Engineer: The target is the Bacillus subtilis transcriptional repressor MdtR: MKSADQLMSDIQLSLQALFQKIQPEMLESMEKQGVTPAQLFVLASLKKHGSLKVSEIAERMEVKPSAVTLMADRLEQKNLIARTHNTKDRRVIDLSLTDEGDIKFEEVLAGRKAIMARYLSFLTEEEMLQAAHITAKLAQAAETDEKQNMKRGNG

The starting nanobody, numbered sequentially, is: QVQLVESGGGLVQPGGSLRLSCAASQFDVTSSYMTWVRQAPGKGPEWIAVIQKEIAILRTDSTKGRFTISRDNAKNTLYLQMTSLKPEDTALYYCAKNSGSLFFFFYRGPGTQVTVSS

Analyst: The structures and binding effects, however plausible, are computed rather than measured.

Engineer: Binder F106, in CDR3, rests against target A38, F41 and M61. What happens to binding if F106L is introduced?

Analyst: It is predicted to improve greatly, making this the current lead. Leucine keeps F41 and M61, and binder S99 also reaches F41. The smaller side chain may let the loop settle better.

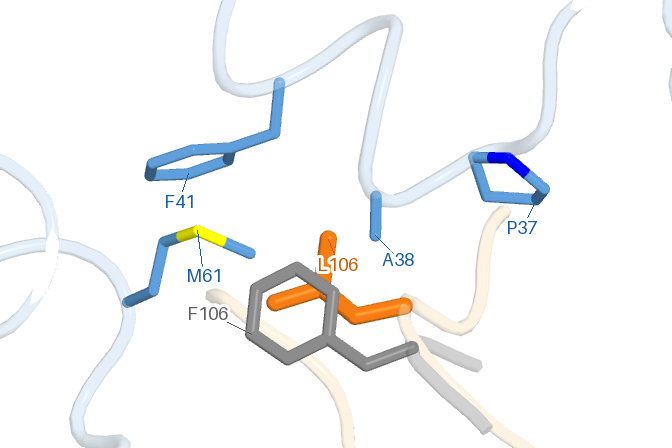
F106L beside target A38, F41 and M61, with the old side chain gray, the new orange and the target blue. Each close-up shows one of several predicted models, with close polar atoms joined by dashes; the text goes by what most predictions agree on, which may be fewer bonds.

Engineer: Binder F103 and F105 touch target F19, while Y107 meets A38 and M61. Should F103Y, F105Q and Y107T together bind worse than the current lead?

Analyst: Yes, far worse, by prediction. No reliable pose emerges. Losing two aromatic rings may cost hydrophobic contact, but no single substitution can be blamed.

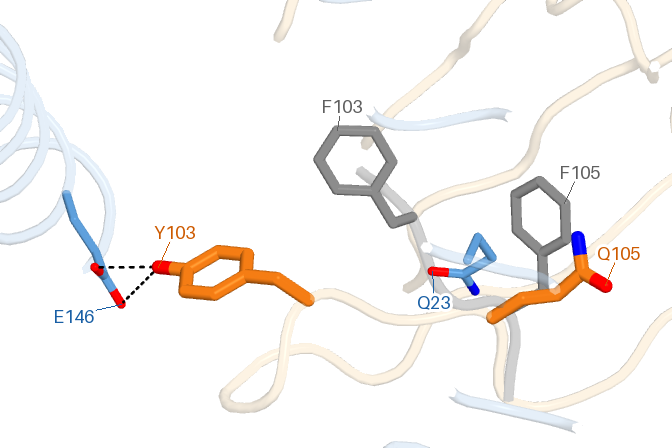
F103Y and F105Q near target Q23 and E146, with the old binder laid onto the new pose.

Engineer: Binder Q26, in CDR1, hydrogen-bonds to target S66 and the K64 backbone. What is the effect of Q26G with F103P and F105Y, which replace those F19 contacts?

Analyst: Neutral, as modelled. Glycine keeps only the K64 bond. P103 and Y105 reach target L27 and P37, perhaps compensating.

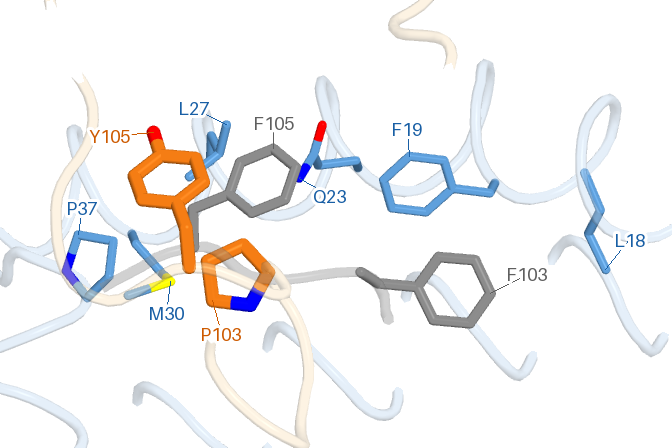
F103P and F105Y among target F19, Q23, L27, M30 and P37.

Engineer: Is Q26G alone, removing the side chain beside target S66, an upgrade?

Analyst: No, a predicted downgrade. The backbone bond to target K64 survives, so the missing S66 bond or glycine's flexibility may be responsible.

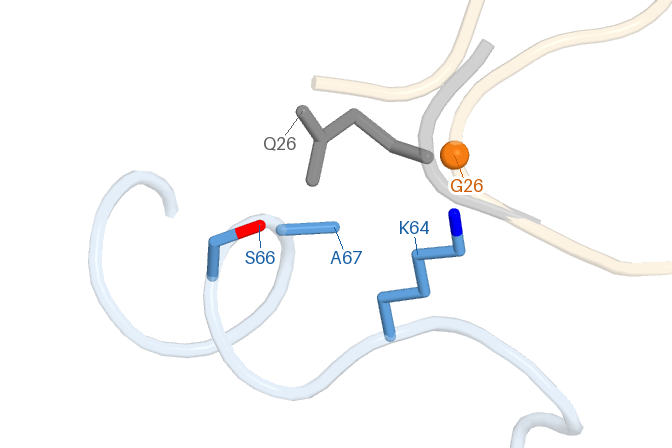
Q26G beside target K64, S66 and A67.

Engineer: Binder N98, in CDR3, has no stable target contact. Does N98E bind more tightly or more loosely?

Analyst: More loosely, in the prediction. Glutamate finds no partner either, while binder S99 loses target F41 and F103 loses F19, suggesting an indirect effect on loop shape.

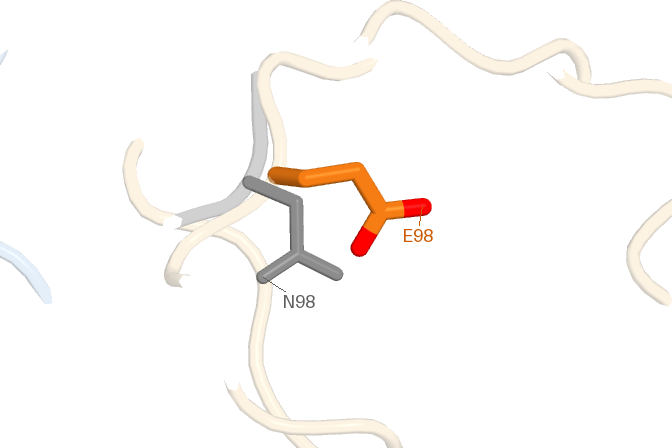
N98E, with no target residue close enough to draw.

Engineer: Suppose F103P and F105Y replace the rings on target F19, with binder Q26 intact. What happens?

Analyst: Little change is expected. P103 makes a backbone hydrogen bond with target Q23, and Y105 lies against L27 and P37, apparently an even trade.

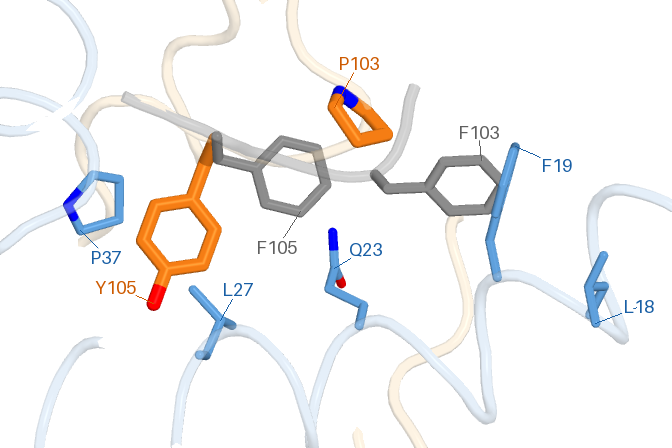
F103P and F105Y near target F19, Q23, L27 and P37.

Engineer: Should F105M, replacing just one ring on target F19, bind worse than the current lead?

Analyst: Yes, it is predicted to be worse. Methionine only grazes target Q23, L27 and P37, and a flexible chain may fill this space less well than a ring.

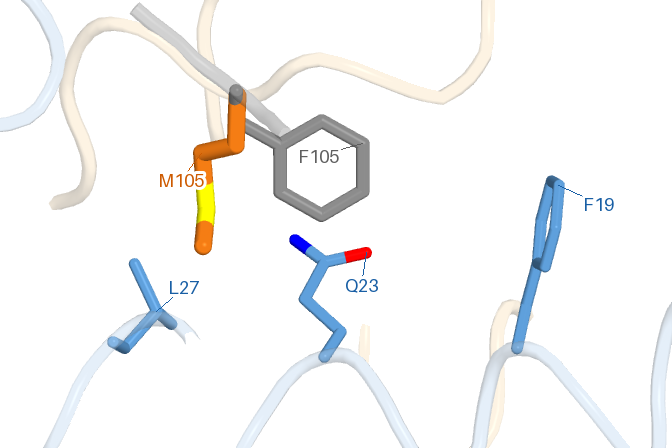
F105M beside target F19, Q23 and L27.

Engineer: Binder Q52, in CDR2, has no lasting contact. What is the effect of Q52K with Q26G and F103P, at the positions touching target S66 and F19?

Analyst: Strongly negative, as computed, with no dependable pose to interpret. Q26G hurts alone, but its share here is unknown.

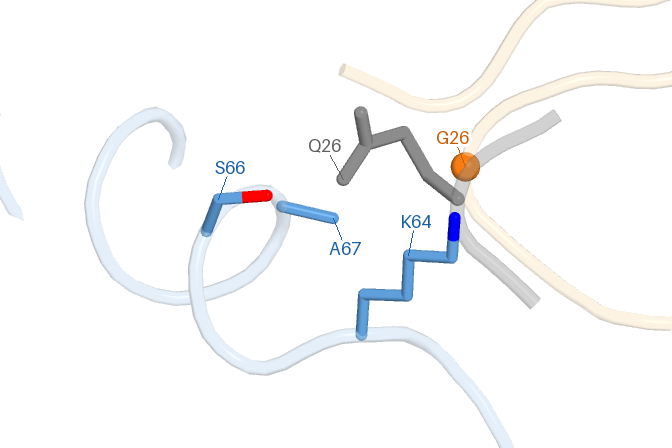
Q26G near target K64, S66 and A67.

Engineer: Binder F27, in CDR1, leans on target V63. Is swapping in F27I an upgrade?

Analyst: No, a modelled downgrade. Isoleucine only brushes target E62, V63 and K64, and binder K97 loses its bond to the E62 backbone. The shorter, branched chain probably lacks the ring's reach.

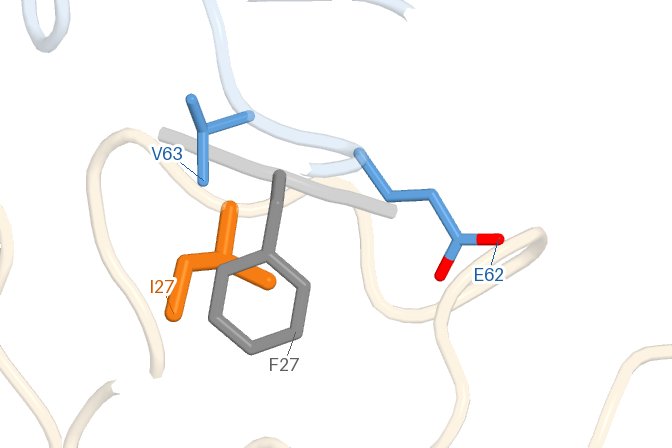
F27I beside target E62 and V63.

Engineer: Binder S32, in CDR1, skims target E62, and F103 contacts F19. Is binding tighter or looser with S32V and F103T?

Analyst: Much looser, by prediction. Valine contacts E62 and threonine keeps F19, though binder K97 again loses its E62 backbone bond. The contacts do not readily explain so large a drop.

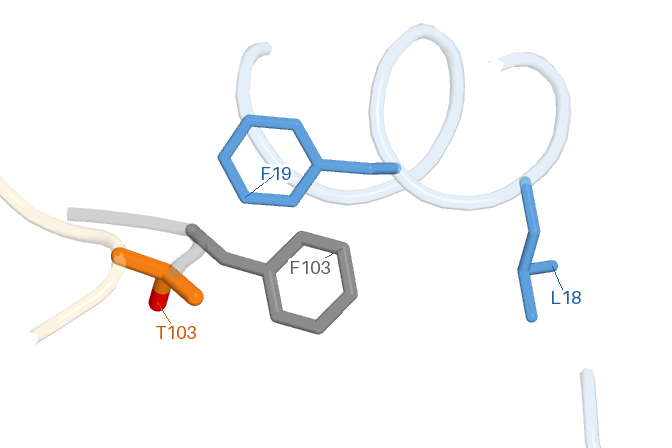
F103T beside target L18 and F19.

Engineer: What happens if Q52R replaces the contact-free glutamine and F105Y alters a ring on target F19?

Analyst: Predicted binding improves slightly, and both join F106L in the current lead. Y105 meets target L27, while R52 has no steady partner. Binder P45 and F103 gain backbone hydrogen bonds with target Q16 and Q23, which may help, but neither substitution is isolated.

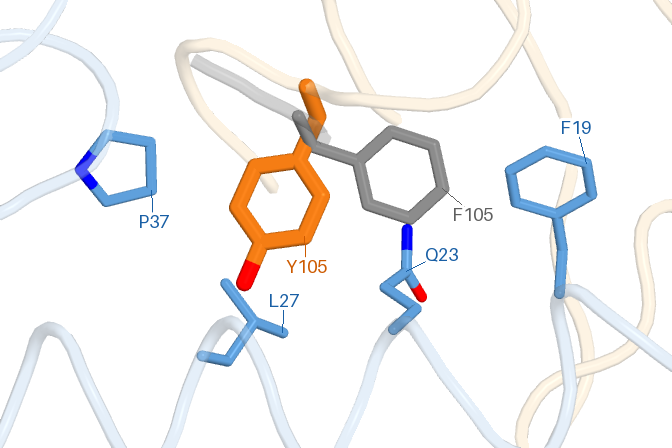
F105Y among target F19, Q23, L27 and P37.

Engineer: Should Y105L, replacing that tyrosine on target L27, bind worse?

Analyst: Yes, far worse in the model. Leucine scarcely reaches target Q23 and P37, and the binder framework loses backbone bonds with Q16 and Q20. As with methionine, this suggests the position needs a ring.

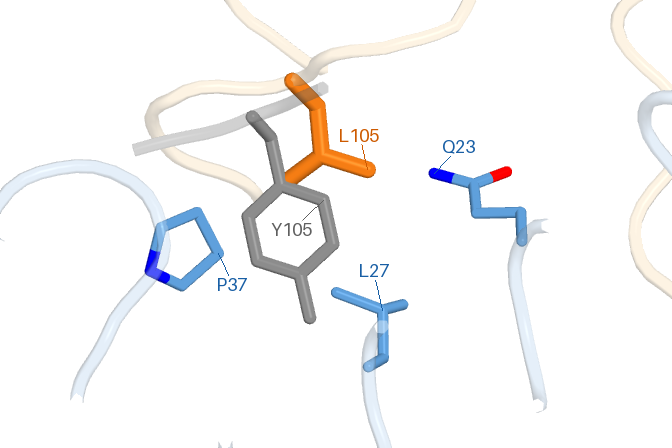
Y105L beside target Q23, L27 and P37.

Engineer: Binder Y33 grazes target E62, and F104 sits against M26. What do Y33H and F104Y do?

Analyst: Neutral is the prediction. H33 brushes target E146 and Y104 meets L27, M30 and P37, but binder K97 loses V63. Gains and losses may cancel.

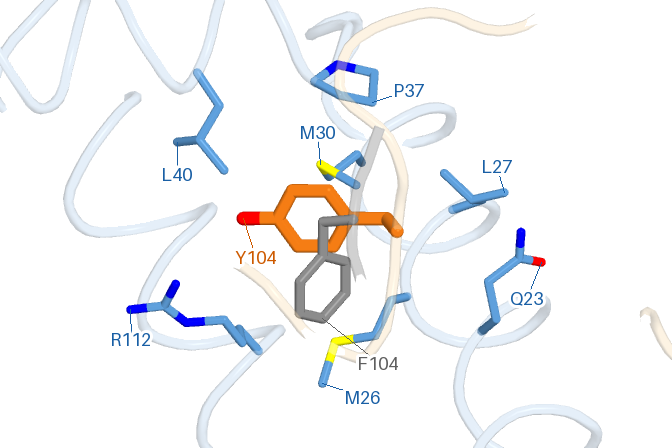
F104Y among target M26, L27, M30 and P37.

Engineer: Binder Q26 still bonds to target K64 and S66. Is Q26T an upgrade?

Analyst: No, the prediction is probably a downgrade. Like glycine, threonine keeps the K64 bond but loses S66, perhaps because it is too short.

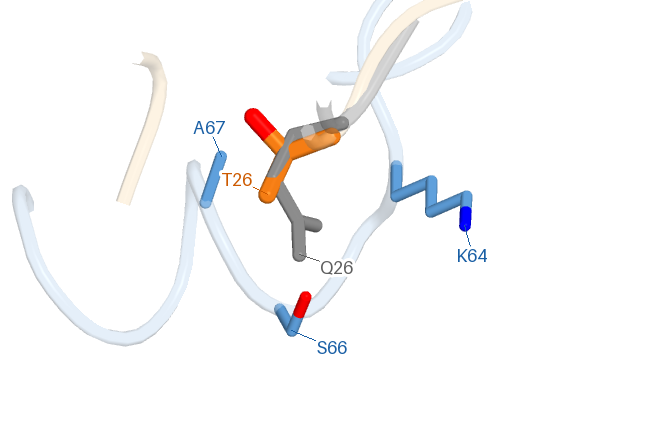
Q26T beside target K64, S66 and A67.

Engineer: Binder Y33 skims target E62, S99 touches F41, and Y107 meets A38 and M61. Does a variant with Y33E, S99R and Y107W bind more tightly or more loosely?

Analyst: More tightly, as predicted, and all three enter the current lead. R99 keeps F41, forms a salt bridge with target E62 and hydrogen-bonds to the R60 backbone. W107 adds target V63 and M71, while E33 only grazes E62. Charge pairing and a broader ring plausibly help, though their shares cannot be separated.

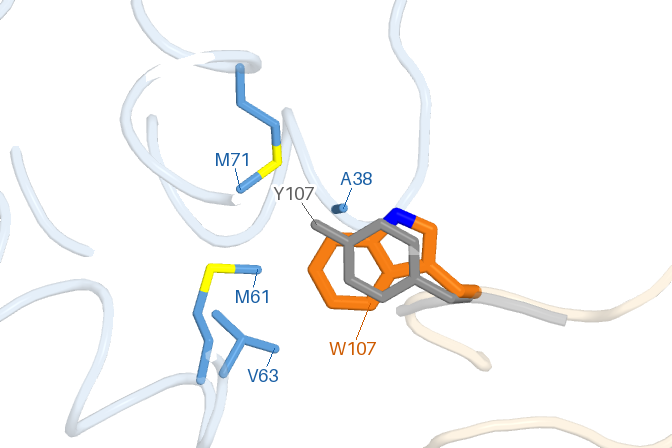
Y107W among target A38, M61, V63 and M71.

Engineer: Suppose Q26Y replaces the glutamine bonded to target K64 and S66. What happens?

Analyst: Little change is predicted. Tyrosine keeps the K64 backbone bond and rests against S66, which may make up for the lost hydrogen bond.

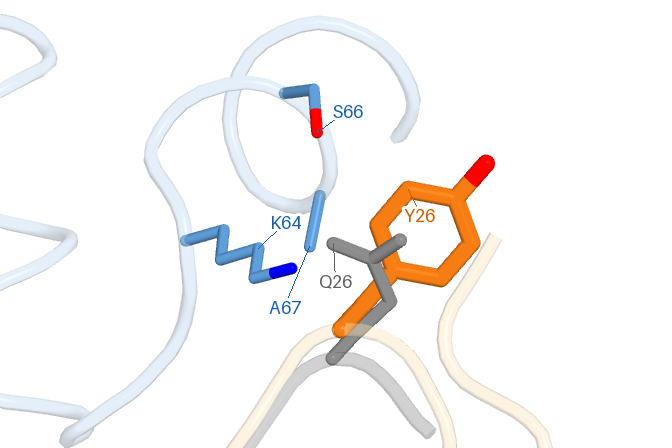
Q26Y beside target K64, S66 and A67.

Engineer: In CDR2, binder K53 brushes target E146 and E54 has no stable partner. Should K53G with E54N bind worse?

Analyst: No, about the same is expected. G53 makes no steady contact and N54 just reaches target G155, so both positions seem peripheral.

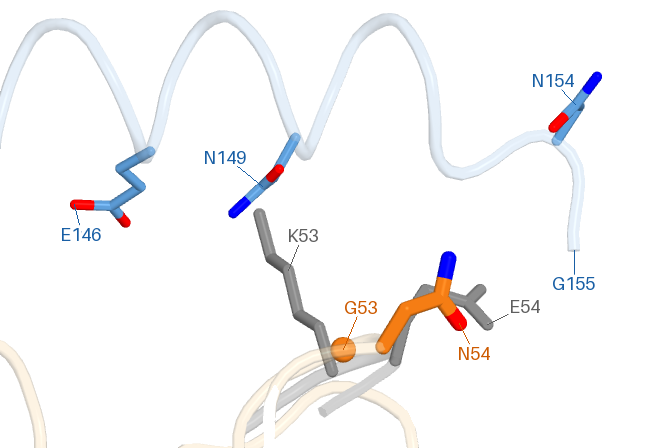
K53G and E54N near target E146, N149, N154 and G155.

Engineer: And the effect of E54Q alone, at that unpartnered glutamate?

Analyst: Neutral, as computed. Glutamine also lacks a partner. Binder R52 loses salt bridges it has in the current lead with target E62 and E146, while R99 gains one with E146, possibly offsetting that.

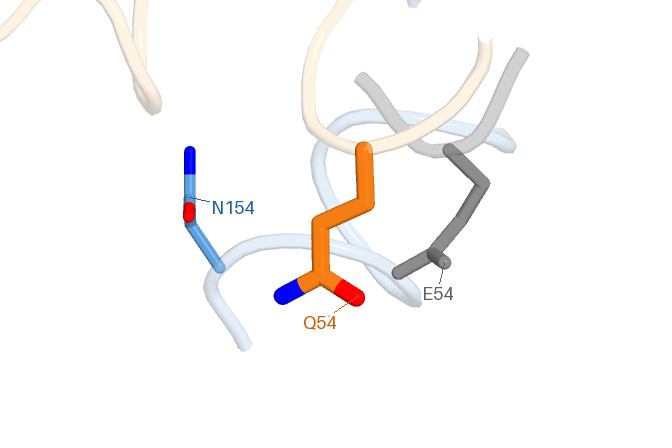
E54Q near target N154.

Engineer: Which variant is best overall?

Analyst: The one carrying Y33E, Q52R, S99R, F105Y, F106L and Y107W. It has a confidently modelled interface and is predicted to bind far better than the start: QVQLVESGGGLVQPGGSLRLSCAASQFDVTSSEMTWVRQAPGKGPEWIAVIRKEIAILRTDSTKGRFTISRDNAKNTLYLQMTSLKPEDTALYYCAKNRGSLFFYLWRGPGTQVTVSS

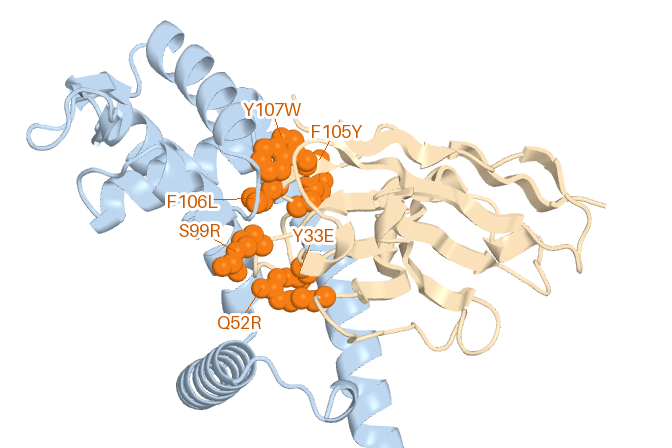
The final complex, with the target pale blue, the binder pale orange and side chains that differ from the start as orange spheres.

Engineer: What does this target want from a binder?

Analyst: The predictions favor a hydrophobic CDR3 against the target's helices. Binder F103 covers target L18, F19 and I22, and F104 covers M26 and M30. They favor an aromatic ring at 105 by target L27 and P37, leucine over phenylalanine at 106 by F41, and, within a combined change, tryptophan at 107 by M61, V63 and M71.

Around target E62 they favor positive charge, supplied by binder R52, K97 and R99. In CDR1 they favor F27 on target V63 and a residue at 26 long enough to reach S66, such as glutamine or tyrosine. Binder framework residues V37 and P45 to W47 cover the helix around target Q16 and F19, while binder positions 53 and 54 tolerate the changes tried.

The predictions disfavor methionine or leucine at 105, isoleucine at 27, glutamate at 98, and S32V paired with F103T. As lone substitutions at 26, glycine and probably threonine are also best avoided.